The binder covers a sheet-like surface of a bacterial PrcB C-terminal domain-containing protein. Most of the site is made of beta strands, which offer backbone groups for hydrogen bonding and a stretch of hydrophobic side chains, with polar loops at the margins.

The target sequence is: MEKQYLLVAEQMIFRNNRLTAINIWDQLTAIHSPAKFNFDLAFICGPSWQPGEYDLKFKIKAVTTGEEFEVGAIKVKITSEQSVFNAIASNVNIAMGEESGNVIFIVERDGQEIYSREYPVVYFYKIKQESQEAQEPVEA

The starting design, a 67-residue minibinder, is: MKIKATLYFIEQAYNDDGTSYFKLYVYDDDGELLLSYNSKTGEKTLYKEIPEEIKKELEEKFGFKFD

The two are predicted to dock like this:
């Protein structure tokens, strides 16, 4: 069983052989729909992969529309079964609106999904079209 | 649809005495390798010209120095 996880943050820094995630997100939040979101991603995998070459692909999927965004696809080489690795996508930009719903971050290895995580997408003013005077607080 | 992002892959590896080092790989938004670096040997390999914004990010976020 592989130990693996994904972080979404404002910034990923790698110094002194260590990863630092600055301002980790638990949801994507904007004032108005539509909005652009800018962030860094890190996929961290513990020692469990056999040495070899792998195709890694990072995708983001809009839950409501099913639209997929390819963040990146890279060929990587693992040289030891004791290796720990970090795959970082820096300065990711996506444009979303209320129609897109939540997002799912997906990691694929050799064409197979090995990890996914859904994040809420919240707009403070998304209910402007329904009624401004009787609005309830936006869940954020 | 393709998003523009800079991709980095960092493999953490170990010497015989248990101390660690890393190998860094930097890719463009098409997944083509731009740079590899081995912290144990200090060896850098430049495969393609690196855009200035990526150089700045490497310096600021990875502590990487270019000549």

The binder's N-terminal loop runs past target F69 and E70, its first strand pairs with the target strand spanning V84 to S90, and its helix ends near target F14 and R15. All structures here are computed, and every effect on binding is a prediction drawn from them, not a measurement. Each step adds mutations to the template, the best design so far, and is judged against it. Mutations always refer to the binder.

We begin with I3T, Q12L and Y27H, whose predicted effect is negative. In the binder's opening loop, I3 rests against target F69, V71 and I94, which the smaller, polar threonine only grazes. On the first strand, L12 keeps the backbone bond to target V84 but cannot make glutamine's hydrogen bonds to target N17. On the second strand, H27 still touches target I74 but loses tyrosine's hydrogen bond to the K75 backbone. Any of these losses could contribute, and the template stays.

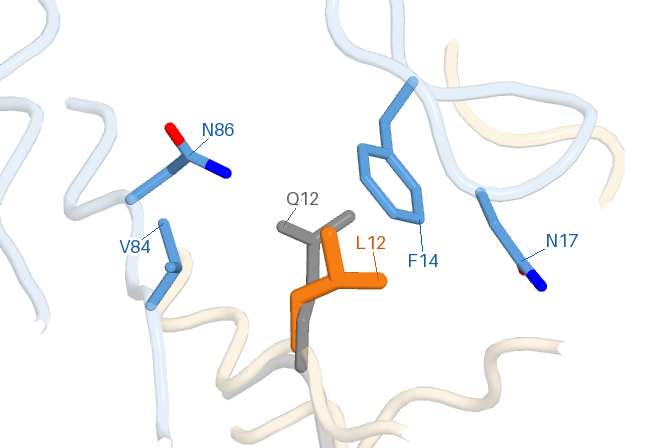
Q12L beside target F14, N17, V84 and N86, with the old side chain in gray, the new one in orange and target residues in blue. These views use one predicted model apiece and draw its polar contacts as dashes; the text goes by what most predictions agree on, which may be fewer bonds.

F9H with G63E gives a much poorer predicted binder. F9 reaches from the first strand into a hydrophobic patch of target L56, V76, I78, F85 and A87. Histidine, smaller and more polar, keeps V76 and F85 and touches K77, but lets go of the rest. The new salt bridge from loop residue E63 to target R15 evidently cannot compensate.

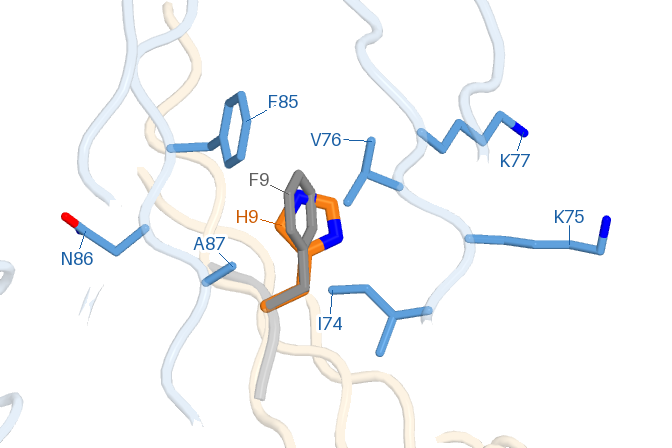
F9H among target I74, V76, K77, F85 and A87.

The combination K4D, F9A and E11S is predicted to be very harmful. Loop position 4 hardly meets the target with either side chain. Alanine at 9, however, retains only target F85, and serine at 11 is too short to replace glutamate's hydrogen bonds to target T79 and S83 or its contact with I78. Stripping these nearby strand positions probably explains the drop.

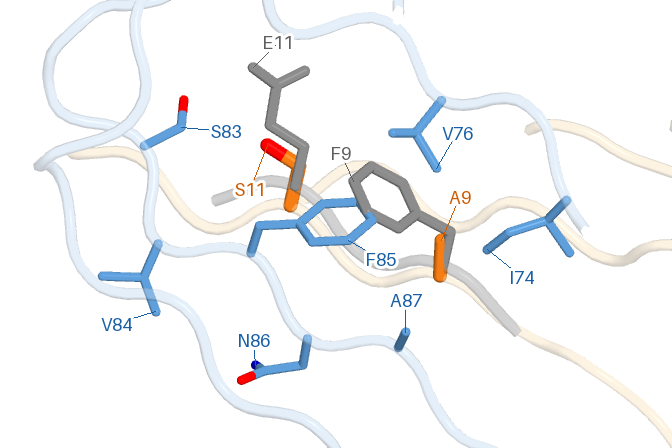
F9A and E11S with target V76, S83, V84, F85 and A87.

With Y27F and E57Y, the design is less likely to bind, by the model. Phenylalanine keeps the ring against target I74 but lacks the hydroxyl that bonds to the K75 backbone. In the helix, Y57 trades glutamate's hydrogen bond to target S90 for bonds to D40 and the M12 backbone, while binder K61 loses its salt bridge to D40. A new contact can come at the expense of an existing one.

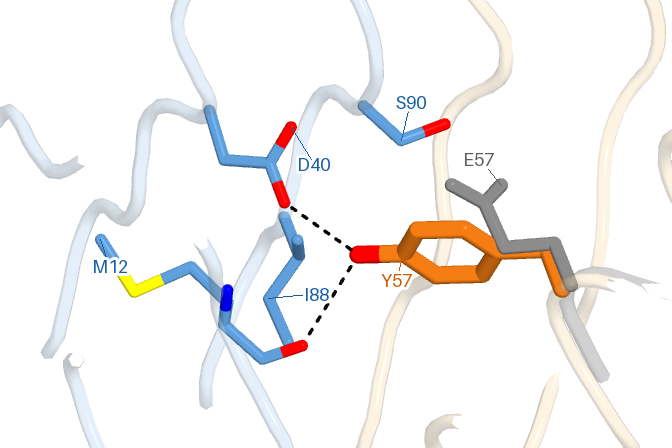
E57Y near target M12, D40, I88 and S90.

For M1W, L7R and Y27R, the predicted effect is strongly negative. The model cannot place this variant reliably, so there are no new contacts to interpret. In the template, M1 lies on target F69, L7 sits among F58, G72, I74 and A89, and Y27 also covers I74. Bringing two charged arginines onto this largely nonpolar surface is a plausible cause.

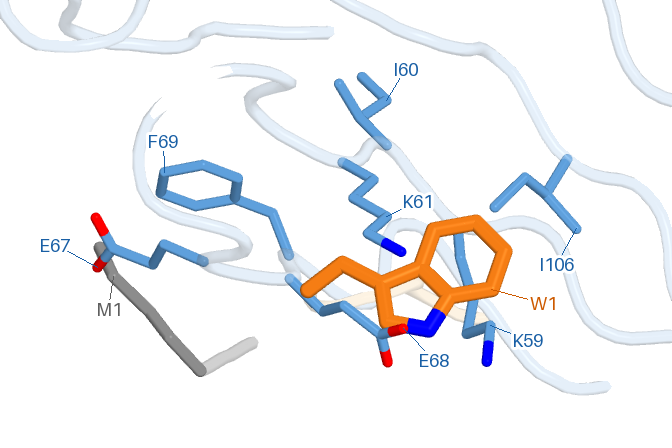
M1W, with the variant laid onto the template's pose, near target E67, E68 and F69.

K4E, Y8L and Y27V together make a poorer predicted binder. Position 4 remains at the fringe of the interface. On the first strand, L8 preserves the backbone bond and side-chain contact with target I88 but no longer covers S90 as tyrosine does. V27 touches target I74 without bonding to K75. Both tyrosine replacements give something up, and their costs cannot be separated.

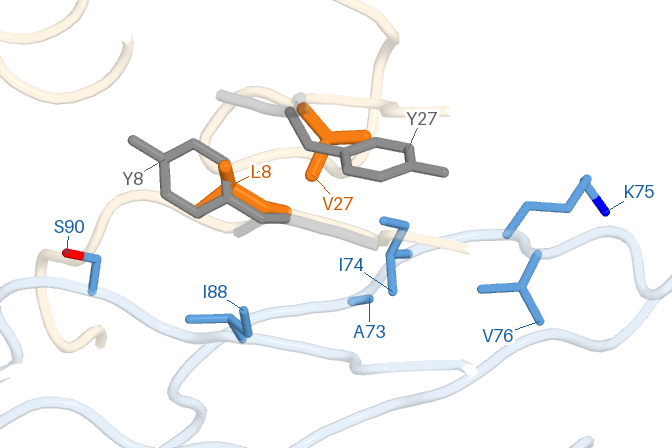
Y8L and Y27V with target I74, K75, I88 and S90.

The pair E57D and G63E is predicted to be harmless, though no improvement, so the template is unchanged. Aspartate is shorter than glutamate yet still hydrogen-bonds to target S90, and E63 now bonds to the backbone of target N16. Since G63E is tolerated here, F9H becomes the likelier cause of the large loss when those two were combined.

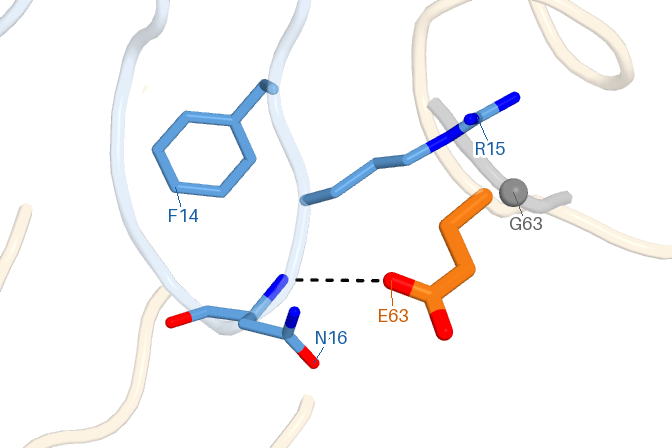
G63E beside target F14, R15 and N16.

Y8E plus S20G has a negative predicted effect. E8 keeps the strand pairing and hydrogen-bonds to target S90, but the ring's packing against I88 and S90 is gone, and neighboring binder L7 loses target A89. Glycine at 20, in the second strand, drops serine's hydrogen bond to target N17. Its flexibility may also loosen the binder's own fold.

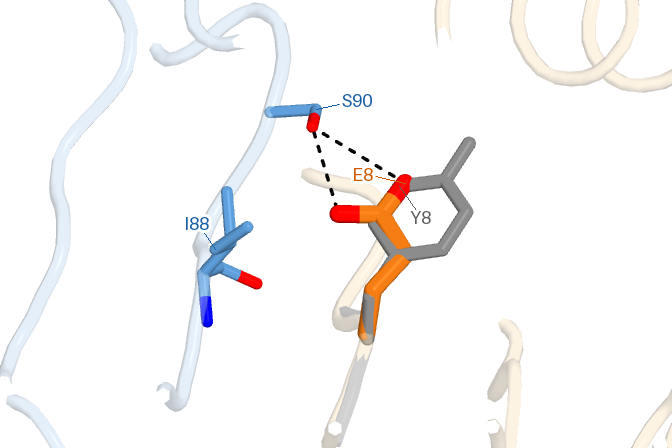
Y8E next to target I88 and S90.

K2E and L7R leave the design far less likely to bind, by the model. Loop residue 2 moves off target E70, as might be expected when like charges meet, and binder M1 and I3 lose their backbone bonds to that residue. R7 finds a hydrogen bond to the target V71 backbone but abandons F58 and A89. A long, charged side chain seems ill suited to leucine's hydrophobic recess.

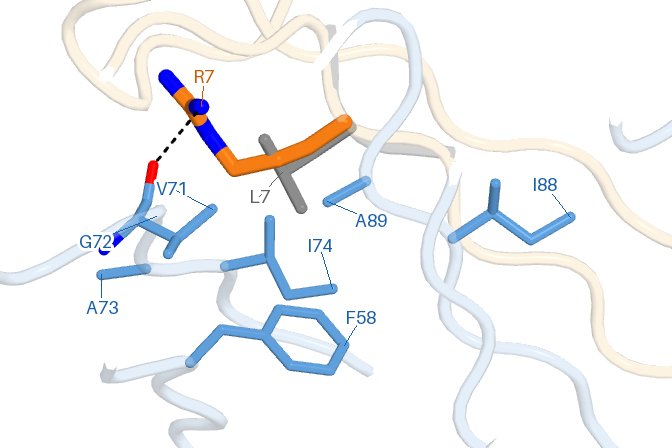
L7R among target F58, V71, G72, I74 and A89.

Next come M1S and Y14L, which are predicted to be helpful. S1 keeps methionine's contact with target F69 and its backbone bond to E70. At the far end of the first strand, Y14 only brushes target Q82, and leucine makes no lasting contact. The contacts do not explain the gain, nor can it be assigned to either mutation. Both are carried forward in the new template.

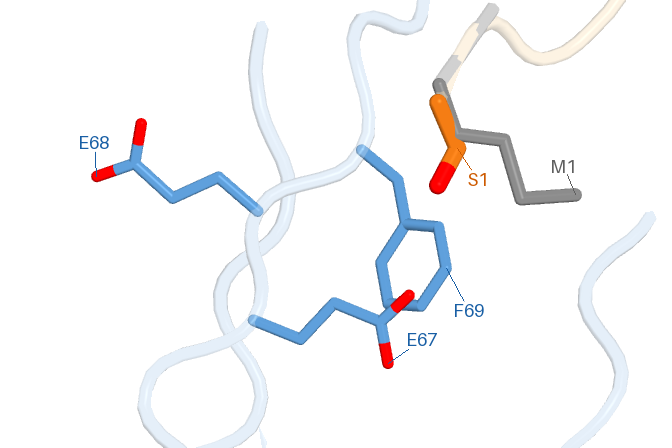
M1S near target E67, E68 and F69.

Adding A5E and F9Y produces a much poorer predicted binder. E5 touches target V92 just as alanine does, although the surrounding loop loses its backbone bonds to target E70. Y9 adds only a hydroxyl, which bonds to the target K77 backbone, yet the ring loses L56, I78 and A87. The patch may have no room for a polar tip without displacing the ring.

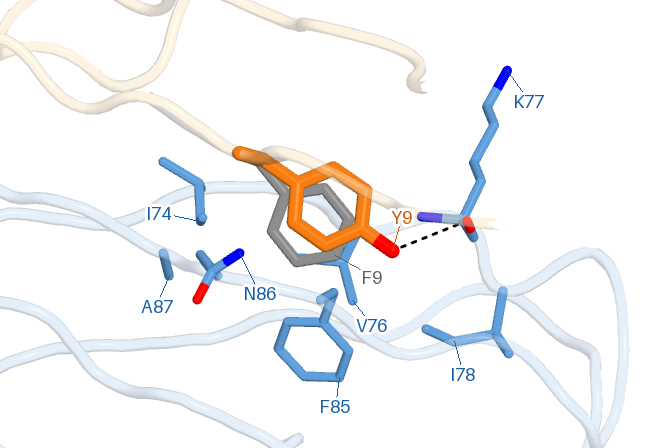
F9Y with target V76, K77, I78, F85 and A87.

Y8P, F22S and K61A are, as a set, predicted to be very harmful. At the end of the helix, K61 lies along target I13, forms a salt bridge with D40 and hydrogen-bonds to S90. Alanine retains only the backbone bond to target F14. P8 loses target S90 and puts a poor strand former in the paired strand. On the second strand, S22 still touches target F14 and bonds to N17, but offers much less surface than phenylalanine. Each is a credible contributor.

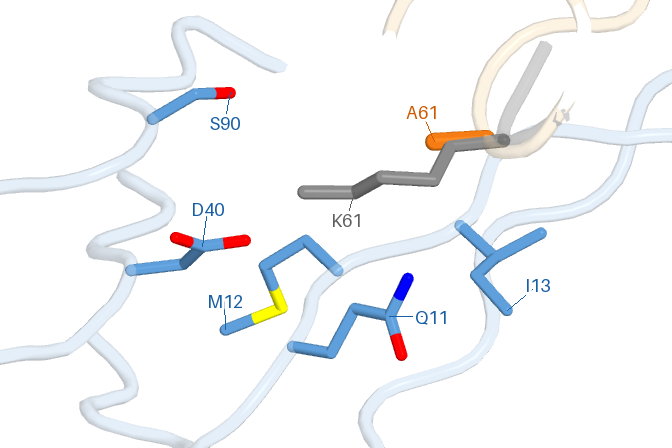
K61A beside target Q11, I13, D40 and S90.

The predicted effect of F9Y, Y27H and E60M is strongly negative. Y9 again reaches the target K77 backbone while losing L56, I78 and A87, and H27 again misses the bond to K75. In the helix, M60 gains contact with target Q11 and a backbone bond to R15, but adjacent binder K61 loses target I13 and S90. The recurring damage around position 9 makes F9Y a leading suspect.

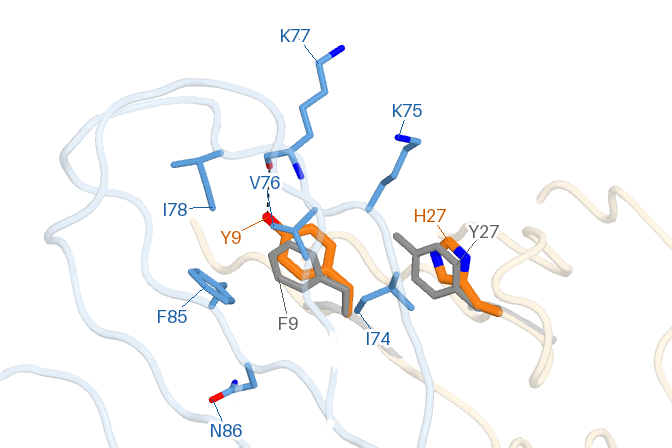
F9Y and Y27H with target I74, K75, V76, K77 and F85.

With I3S and E59Y, the predicted effect is neutral, and neither is kept. Serine gives up isoleucine's packing on target F69, V71 and I94 and hydrogen-bonds to the E70 backbone. Helix residue Y59 bonds to target R15 through its backbone, which needs no particular side chain. Binder Y8 also loses its packing on target I88 and S90. A large hydrophobic residue at 3 thus appears dispensable, and Y8's packing may not be essential either.

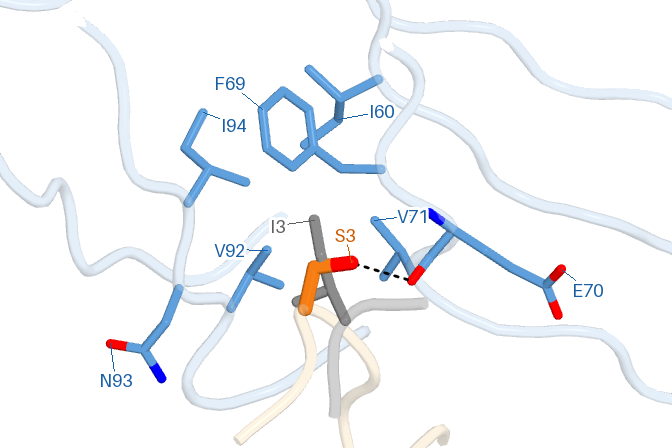
I3S near target F69, E70, V71 and I94.

A variant carrying F9Y, Y27L and E60K is far less likely to bind, by the model. Here Y9 touches target I74, V76 and A87 and bonds to the K77 backbone, but loses L56, I78 and F85. L27 keeps target I74 without the K75 bond, and K60 remains peripheral. A new salt bridge between binder E32 and target K75 does not rescue the design.

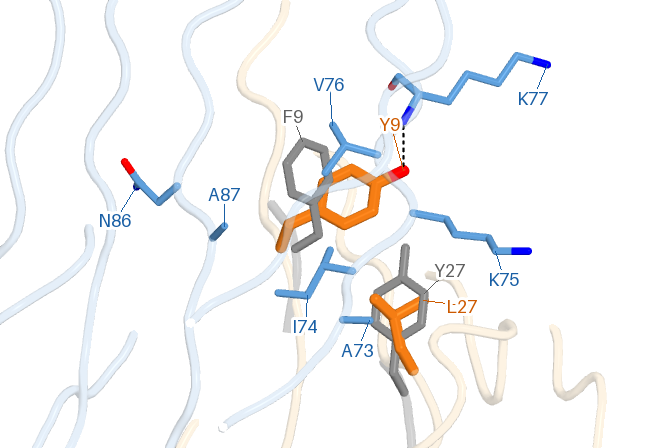
F9Y and Y27L with target I74, K75, V76, K77 and A87.

L7I, Q12N and F22Y are predicted to be harmless but bring no gain, so the template stands. I7 meets the same target residues as leucine, F58, G72, I74 and A89, and Y22 keeps phenylalanine's contacts with target F14 and N17. The shorter N12 loses the hydrogen bonds to target N17 and N86 while retaining its backbone bond to V84. That suggests the missing N17 bonds alone do not account for the earlier Q12L variant's decline.

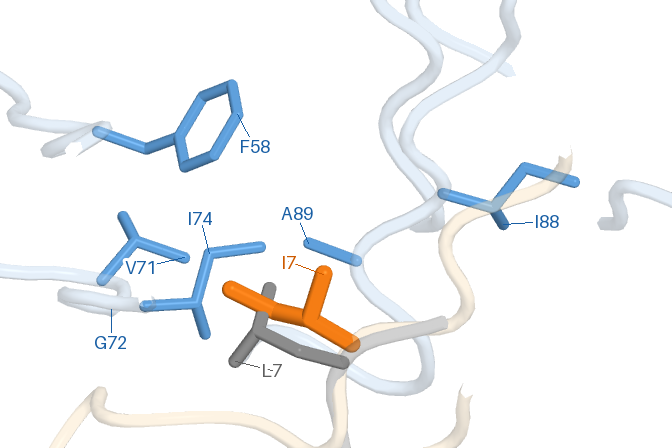
L7I among target F58, G72, I74 and A89.

I3V, L7I and S20P yield a better predicted binder. V3 touches target F69, N93 and I94, and the loop rearranges: backbone bonding to target E70 is lost, but binder K4 forms a salt bridge with E70 and binder A5 bonds to the V71 backbone. I7 preserves leucine's contacts, and its branched side chain suits a strand. P20 gives up the hydrogen bond to target N17, so that bond seems expendable, and proline may stiffen the binder where glycine would loosen it. No single mutation can take the credit, and all three enter the template.

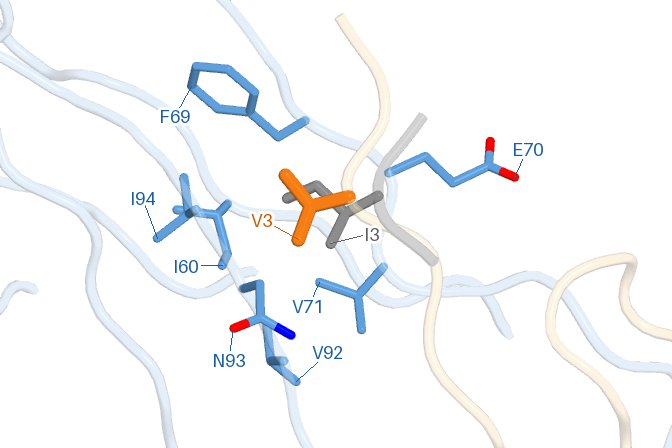
I3V beside target F69, E70, V71, N93 and I94.

On this template, F9Y, Y27V and E57R are predicted to be very harmful. Y9 keeps several of phenylalanine's partners but loses target L56 and I78, as it does in every F9Y variant. V27 loses target V76 and the bond to K75. R57 still hydrogen-bonds to target S90, which points toward the other two mutations, though the salt bridge from binder K4 to target E70 also disappears.

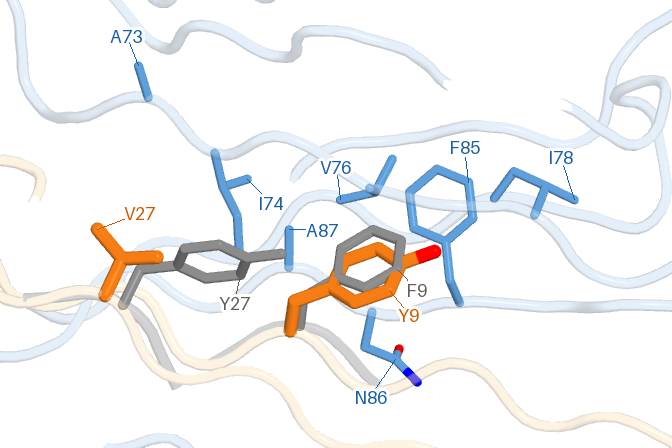
F9Y and Y27V with target I74, V76, I78, F85 and A87.

The best design overall carries M1S, I3V, L7I, Y14L and S20P. It is a better predicted binder than the start, and its interface is modeled with confidence.

Its sequence is: SKVKATIYFIEQALNDDGTPYFKLYVYDDDGELLLSYNSKTGEKTLYKEIPEEIKKELEEKFGFKFD

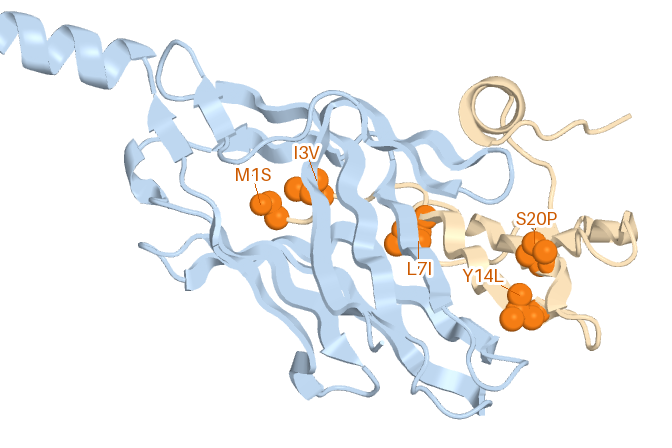
The final complex, with the target in pale blue, the binder in pale orange and side chains that differ from the start as orange spheres.

Against this target, the predictions favor a binder strand paired with target V84 to S90 and anchored by hydrophobic side chains. Binder position 9 calls for phenylalanine, reaching target L56 and I78, and position 7 for leucine or isoleucine against target F58 and A89. Tyrosine is favored at 27, where it both covers target I74 and bonds to the K75 backbone, and more tentatively at 8. The best design also keeps E11 for target T79 and S83, F22 for target F14, and K61 for target D40 and S90. Because mutations always come in groups, these preferences are inferred from patterns. Positions 1, 3, 14 and 20 offer room to explore. The predictions argue against arginine at 7, a smaller or more polar residue at 9, and trading established contacts at 11, 27 or 61 for new ones at the rim.